# Substitutions in a minibinder against a Bdellovibrionota histidine kinase

The target was a histidine kinase from Bdellovibrionota, possibly a single domain of it.

Target sequence: MKHISVEEFTTPAVHVVDQNASIDIAFKIMKDNGIRHLPVSDGNQIVGIISERDVMSIYGKSWCDGVLVKDFMNESVLAVNKDDSLGEVAYQLSSNKVGSAIVLNNRNRVYGIFTVTDALNALVEVFVDDAYKRSDLRN

Starting binder: MSEEELKKLQEELLELLKYMKEYFKKKAEETGDEEYGRLYRKAKALYIVFKRNKDKISAEDIKEMLKDLRNLFEVAQELAEEEKKKKKKKK

In silico complex, binder last:
């Protein structure tokens, strides 16, 4: 039976933002790189995740100049290893009611972020691949 | 509005923000409802920004922040009504 690791469906080697950076910097990083979740570091450890949804709720308001990432980040971080089972990680997202997990490599460094959207895309890809094999049998 | 009146209003709003932040934190801990967690994070950001920039905040900034506070309060009212409905159905 094929083991499918969460790594296979995780976007690797993502940007990390310092907790003392401005929201504007975090938004620019996400926009320039087409990413919607950004790990937050205190210098050595990941201490949170900030999302495009969070930033967009306050971005562009006149009073938000000077808002720091640490002021708004979600500190409830689920961490998993890149070699963990895709299904187990998806289950952990659902059971813990969180939208994303930090995926760590074997040296405990950020490999990437795995989201509920990534889990849905993985399901679609597996389902499409199975349908593709079945279409070969139709003829 | 005089400068003294503006500073007094700013301090009253800071205390209101502090109260709302602590209220949402407590509700999040009591209920485990992530919607209260989101309200807490927004109120916390408003509180920190206002506290950090109190002397720089214009009357127009205050109006915008009050609009955001009103929205937070409306969401909190919806959550409180949902809690009352759940308690009623338990009986």

All structures and effects described here were predicted by computation, and none was checked by experiment.

## Step 1: arginine 38 to lysine

Arg38, in the binder's second helix, lay against target Arg53 despite their shared positive charge. Changing it to lysine was predicted to be harmful, and the starting design remained the parent. The variant could not be placed reliably on the target. Arginine's flat guanidinium group can stack on another arginine, which may have mattered in this particular parent.

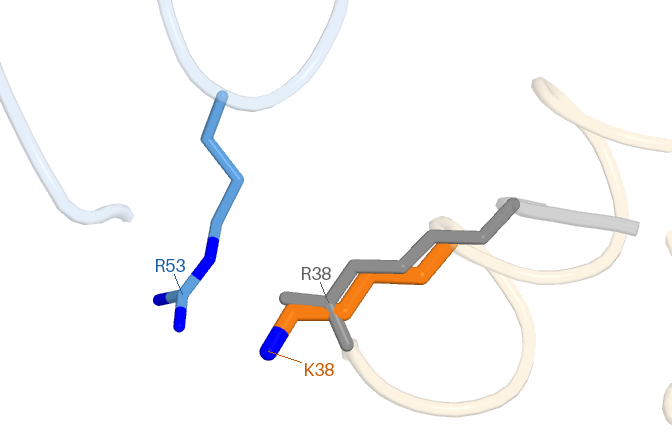
Arginine 38 to lysine beside target Arg53, with the old side chain gray, the new one orange and target residues blue. Each close-up shows one of several predicted models, with close polar atoms joined by dashes; the description keeps to bonds found in a majority of the models.

## Step 2: lysine 44 to arginine, aspartate 68 to glutamate

Binder Lys44, in helix 2, formed a salt bridge with target Glu75. Binder Asp68, in helix 3, paired with target Lys61 and hydrogen-bonded to Trp63. The modelled interaction got stronger, and this variant became the parent.

Arg44 kept the salt bridge and added hydrogen bonds to the target backbone at Asp71 and Met73. Glu68 kept its salt bridge and now rested against Trp63. Both substitutions preserved charge while extending reach, so either could have contributed.

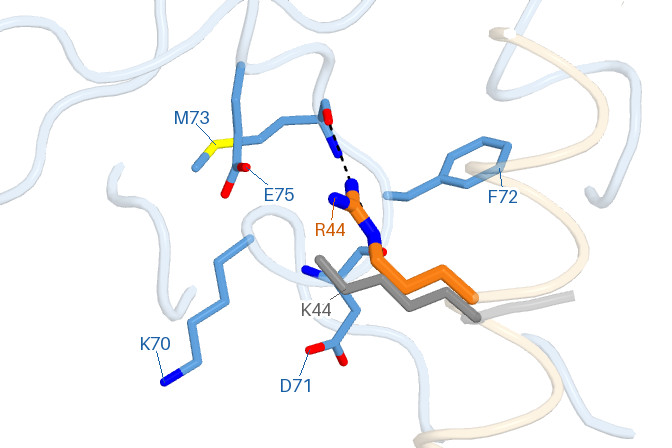
Lysine 44 to arginine, with target Asp71, Met73 and Glu75.

## Step 3: glutamate 35 to tyrosine, glutamate 64 to asparagine, glutamate 68 to arginine

Binder Glu35 paired with target Arg53, Glu64 touched Trp63, and Glu68 contacted both Lys61 and Trp63. Replacing all three left the modelled interaction about as strong, and the parent was kept.

The binder, however, adopted a different pose. Tyr35 met target Ala131 and Arg134, Arg68 lay against Val124, and Asn64 had no lasting partner. The similar outcome therefore did not show that the original site tolerated losing these acids.

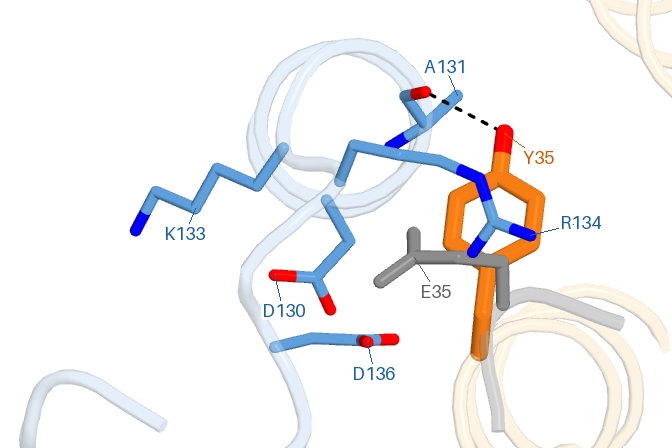
Glutamate 35 to tyrosine near target Ala131 and Arg134, with the old binder laid onto the new pose.

## Step 4: lysine 42 to leucine, alanine 45 to phenylalanine

In binder helix 2, Lys42 rested on target Ile58, close to the positive Lys61, while Ala45 just grazed Trp63, Val67, Asp71 and Phe72. Together the substitutions made the modelled interaction much weaker and were discarded. No dependable pose emerged. A rigid ring may have overfilled the space around position 45, though losing the lysine could also have been responsible.

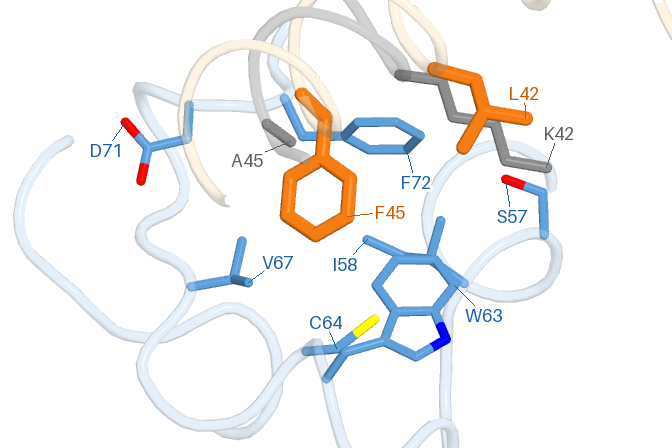
Alanine 45 to phenylalanine and lysine 42 to leucine, with target Ile58, Trp63, Val67 and Phe72.

## Step 5: alanine 45 to leucine, isoleucine 48 to glutamate, phenylalanine 50 to serine

Beside the lightly engaged Ala45, binder Ile48 lay against target Asp71 and Phe50 against Trp63. The combination was predicted to be harmless but no better, so the parent stayed.

Leu45 nestled among target Ile58, Trp63, Val67, Asp71 and Phe72, suggesting room for a larger side chain. Glu48 and Ser50 made no consistent contacts, and binder Val49 lost touch with Val67. Better packing at one position may have offset losses at the others.

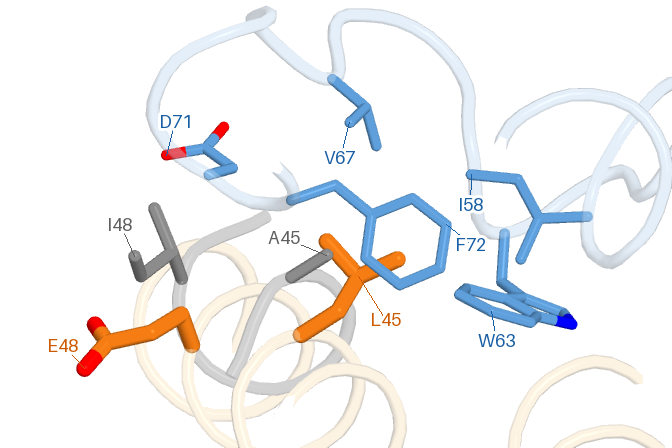
Alanine 45 to leucine and isoleucine 48 to glutamate, with target Ile58, Trp63, Val67, Asp71 and Phe72.

## Step 6: glycine 32 to glutamate, glutamate 68 to arginine

Gly32, in a binder loop, brushed target Lys97, while Glu68 held its salt bridge to Lys61 and leaned on Trp63. This pair was predicted to be very harmful and was dropped. The binder's position became uncertain. Arginine probably turned attraction to target Lys61 into repulsion, and replacing a flexible glycine may also have strained the loop.

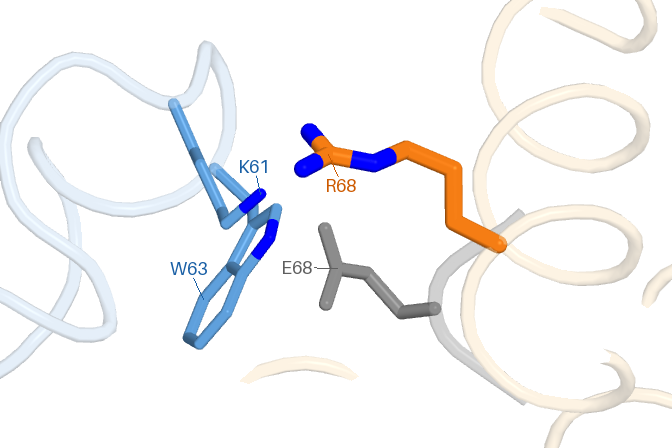
Glutamate 68 to arginine near target Lys61 and Trp63, with the variant laid onto the parent's pose.

## Step 7: alanine 45 to isoleucine, leucine 46 to tryptophan, glutamate 64 to methionine

Binder Leu46 and Glu64 both lay against target Trp63, which Ala45 only skimmed. With all three replaced, the modelled interaction weakened sharply, and the parent was retained. The variant had no well-defined placement. Crowding around Trp63 was a plausible cause, since tryptophan is bulky and isoleucine branches close to the backbone, but no single substitution could be blamed.

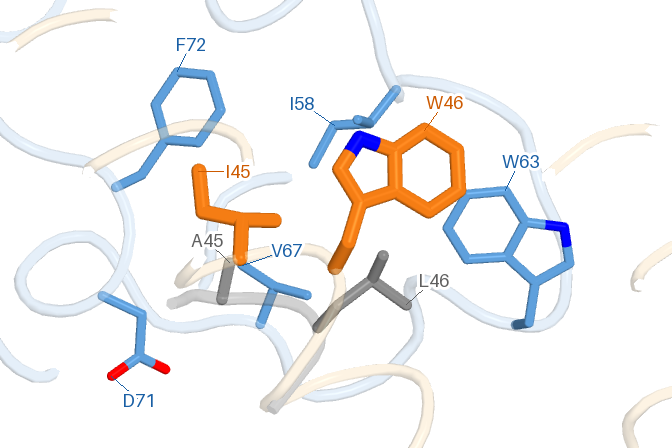
Alanine 45 to isoleucine and leucine 46 to tryptophan, with target Ile58, Trp63 and Phe72.

## Step 8: aspartate 61 to serine

Asp61, in binder helix 3, had no persistent target contact in this parent. Serine there was predicted to be helpful and was carried forward. It found no regular partner either, but binder Glu68 gained a hydrogen bond to target Trp63. The benefit seemed indirect, perhaps a small adjustment of helix 3, and the contacts at position 61 did not explain it.

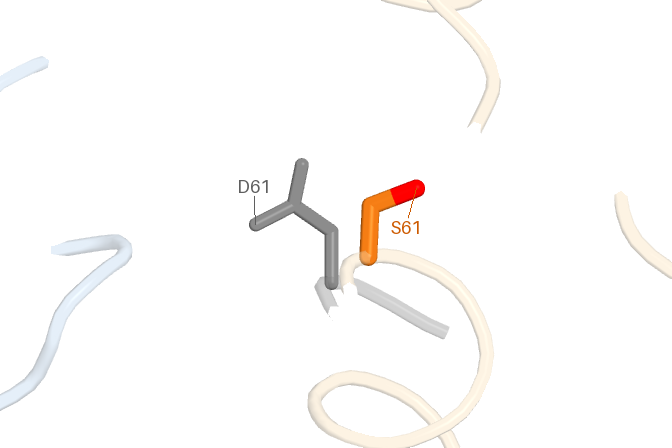
Aspartate 61 to serine, with no target residue close enough to draw.

## Step 9: threonine 31 to tyrosine, arginine 38 to glutamine, lysine 42 to phenylalanine

Thr31, in binder helix 1, just reached target Lys97. Binder Arg38 lay on Arg53 and formed a salt bridge with Asp54, and Lys42 rested on Ile58 near Lys61. A far weaker modelled interaction followed, and none of the substitutions was kept. No trustworthy pose was found. Glutamine could not preserve the charge pairing with Asp54, and the added aromatic rings may have been hard to accommodate.

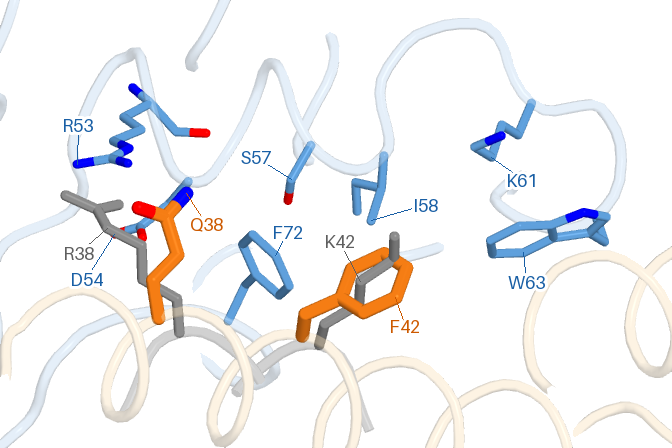
Lysine 42 to phenylalanine and arginine 38 to glutamine, with target Arg53, Asp54, Ile58 and Lys61.

## Step 10: glutamate 68 to arginine

Binder Glu68 lay against target Lys61 and Trp63, with a salt bridge to the former and a hydrogen bond to the latter. On its own, arginine was predicted to be strongly harmful, leaving the parent in place. The binder no longer docked convincingly. The likely reason was positive charge facing Lys61, consistent with step 6 and with the altered pose in step 3.

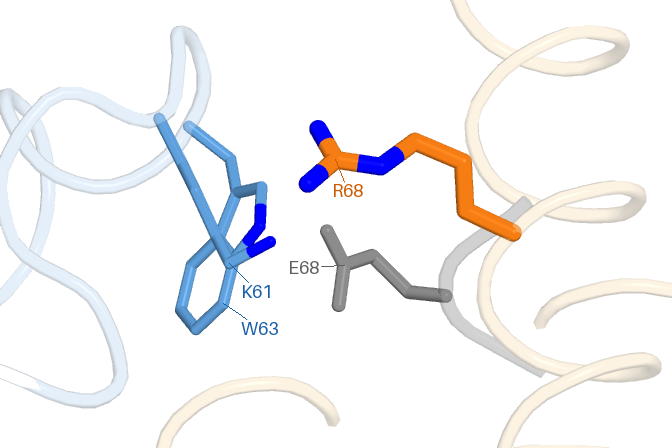
Glutamate 68 to arginine beside target Lys61 and Trp63, with the variant superimposed on the parent's pose.

## Step 11: isoleucine 48 to tyrosine, glutamate 60 to lysine

Binder Ile48 sat against target Asp71, whereas Glu60, in helix 3, had no regular partner. The pair strengthened the modelled interaction and gave a new parent.

Tyr48 only grazed Asp71, and Lys60 only grazed target Ser62. Binder Arg52 gained packing against target Leu68, and Lys42 no longer sat near the like-charged Lys61. However, the Glu35 salt bridge to Arg53 and the Phe50 contact with Trp63 disappeared. The gain may have come from a subtle resettling of the interface.

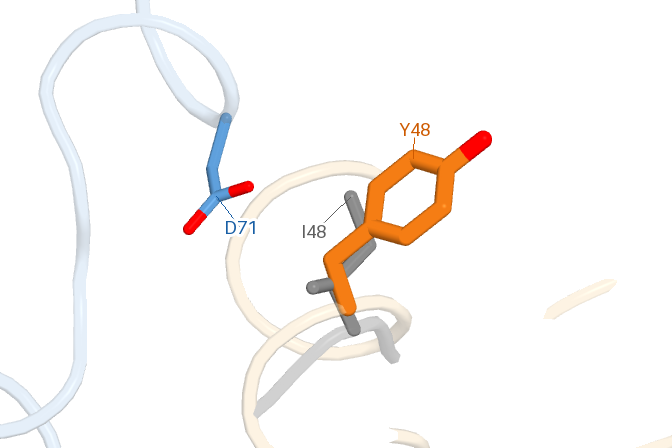
Isoleucine 48 to tyrosine beside target Asp71.

## Step 12: glutamate 35 to glutamine, arginine 38 to lysine

Binder Glu35 now lacked a stable partner, and Arg38 still lay against target Arg53. The modelled interaction hardly changed, so the parent stood. Gln35 stayed unengaged, and Lys38 remained near Arg53 without packing against it. The contrast with step 1 suggested that lysine's effect depended on its surroundings, whether Gln35 or the substitutions adopted since.

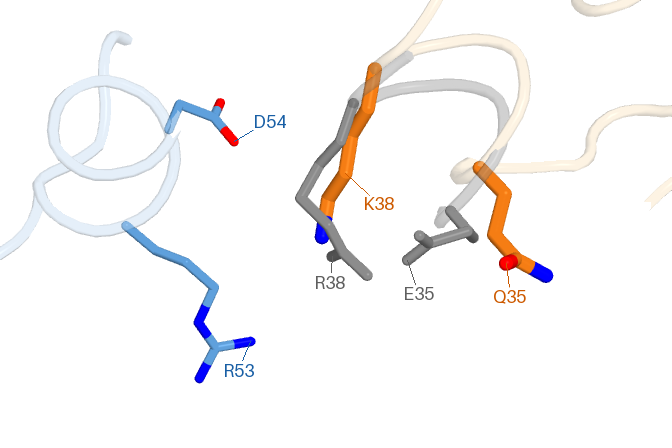
Arginine 38 to lysine and glutamate 35 to glutamine, with target Arg53 and Asp54.

## Step 13: glutamate 64 to leucine

Binder Glu64 hydrogen-bonded to the side chain and backbone of target Ser62. Leucine was predicted to be harmless, though it brought no gain and was not adopted. It made only glancing contact with Ser62, while binder Glu35 regained its salt bridge to Arg53 and Lys42 settled against Phe72. Either those contacts compensated, or the lost hydrogen bonds had contributed little.

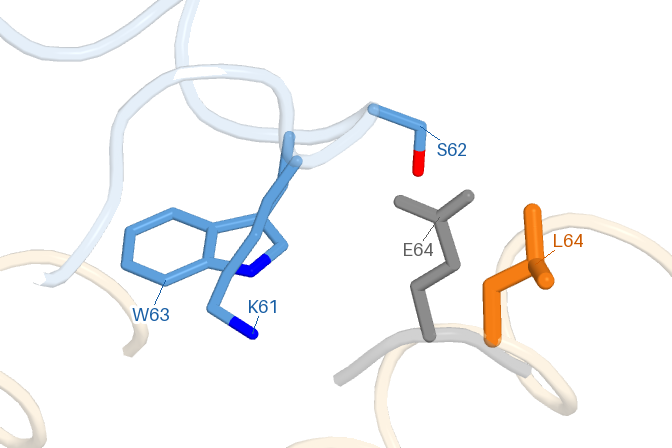
Glutamate 64 to leucine, with target Lys61, Ser62 and Trp63.

## Step 14: lysine 42 to glutamate, alanine 45 to isoleucine

Binder Lys42 touched target Ile58, and Ala45 now sat snugly against Val67, Asp71 and Phe72. These substitutions greatly weakened the modelled interaction and were set aside. The complex had no reliable arrangement. Isoleucine, shared with step 7, may have fitted worse than leucine because of its branching near the backbone. Glutamate might also have been repelled by target Asp54.

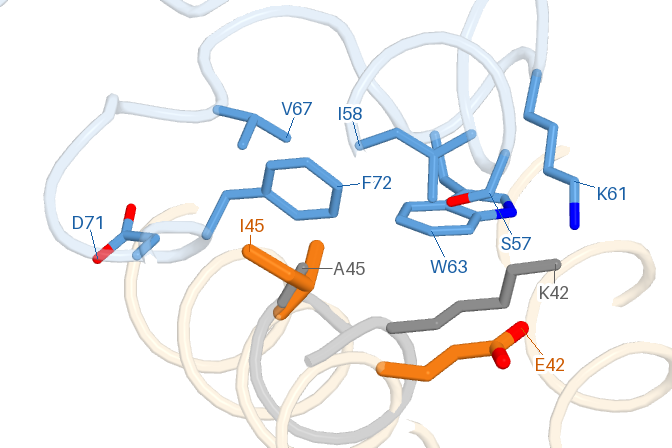
Alanine 45 to isoleucine and lysine 42 to glutamate, with target Ile58, Val67, Asp71 and Phe72.

## Step 15: glycine 37 to asparagine, phenylalanine 50 to leucine, lysine 67 to glutamate

None of these binder residues, Gly37 and Phe50 in helix 2 or Lys67 in helix 3, consistently touched the target. Changing them together was predicted to be helpful, and the variant became the parent.

Asn37 hydrogen-bonded to target Asn74, while Leu50 and Glu67 stayed unengaged. Binder Arg41 gained a hydrogen bond to the backbone of Phe72, although Lys42 lost contact with Ile58 and Ala45 with Val67. The new polar bonds offered a plausible explanation, but asparagine was not tested alone.

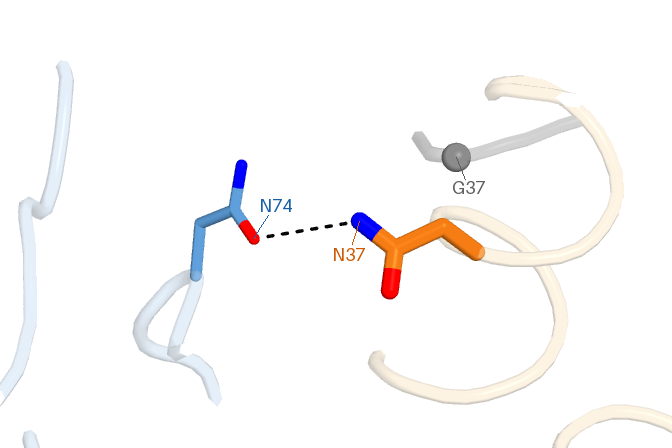
Glycine 37 to asparagine beside target Asn74.

## Step 16: aspartate 33 to serine, asparagine 71 to glutamate, lysine 84 to glutamate

Binder Asp33, in a loop, and Asn71 and Lys84, in helix 3, had no lasting target contacts. Predicted binding stayed about level, and the parent was kept. Glu71 just reached target Lys61, while Ser33 and Glu84 found no partners. Binder Arg44 added packing on target Asp71, and Glu68 on Lys61, apparently too little to matter.

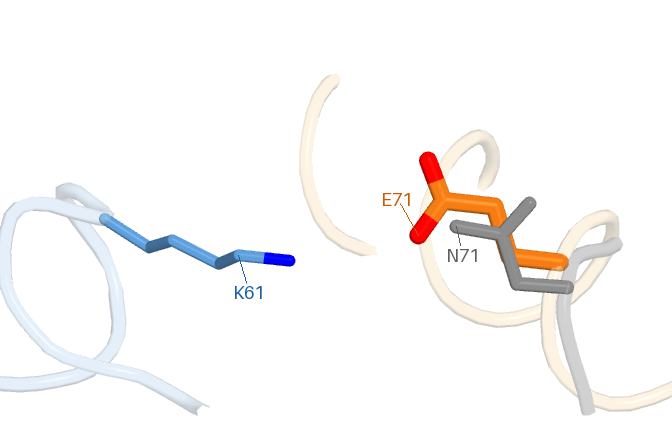
Asparagine 71 to glutamate near target Lys61.

## The resulting design and the target's preferences

The best design came from step 15 and carried the substitutions of steps 2, 8, 11 and 15. Its modelled interaction was far stronger than the starting binder's, with a confidently predicted interface.

Final binder: MSEEELKKLQEELLELLKYMKEYFKKKAEETGDEEYNRLYRKARALYYVLKRNKDKISAKSIKEMLEELRNLFEVAQELAEEEKKKKKKKK

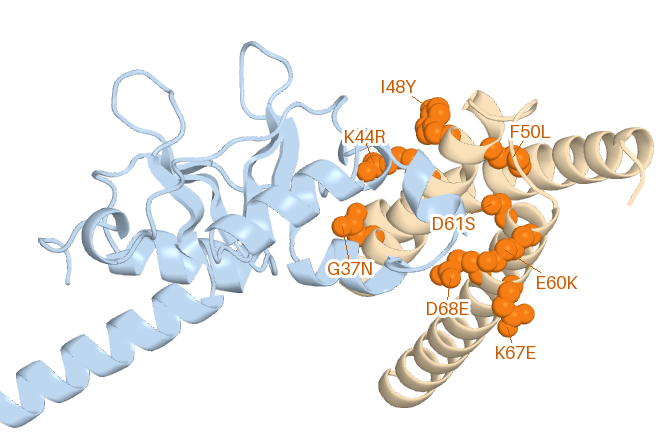
The whole final complex, with the target pale blue, the binder pale orange and side chains that differ from the start as orange spheres.

The predictions favored a nonpolar core on binder helices 2 and 3: Ala45 against target Phe72, Val49 against Val67, and Leu46 and Met65 against Trp63. Around it they favored long, basic side chains on helix 2. Arg41, Arg44 and Arg52 paired with target Asp54, Glu75 and Asp71, respectively, while also hydrogen-bonding to the target backbone. Binder Asn37 supplied a polar partner for Asn74.

On helix 3, the clearest predicted preference was an acid at position 68, facing target Lys61. Binder Ser61 and Glu64 both hydrogen-bonded to target Ser62 in the final model, although Glu64 was replaceable.

Above all, the predictions argued against arginine at binder position 68. They also favored keeping Lys42 and a positive residue at 38, and avoiding phenylalanine or isoleucine at 45, where leucine was tolerated, and tryptophan at 46. These latter cautions were less certain, because they rested on substitutions made in combination.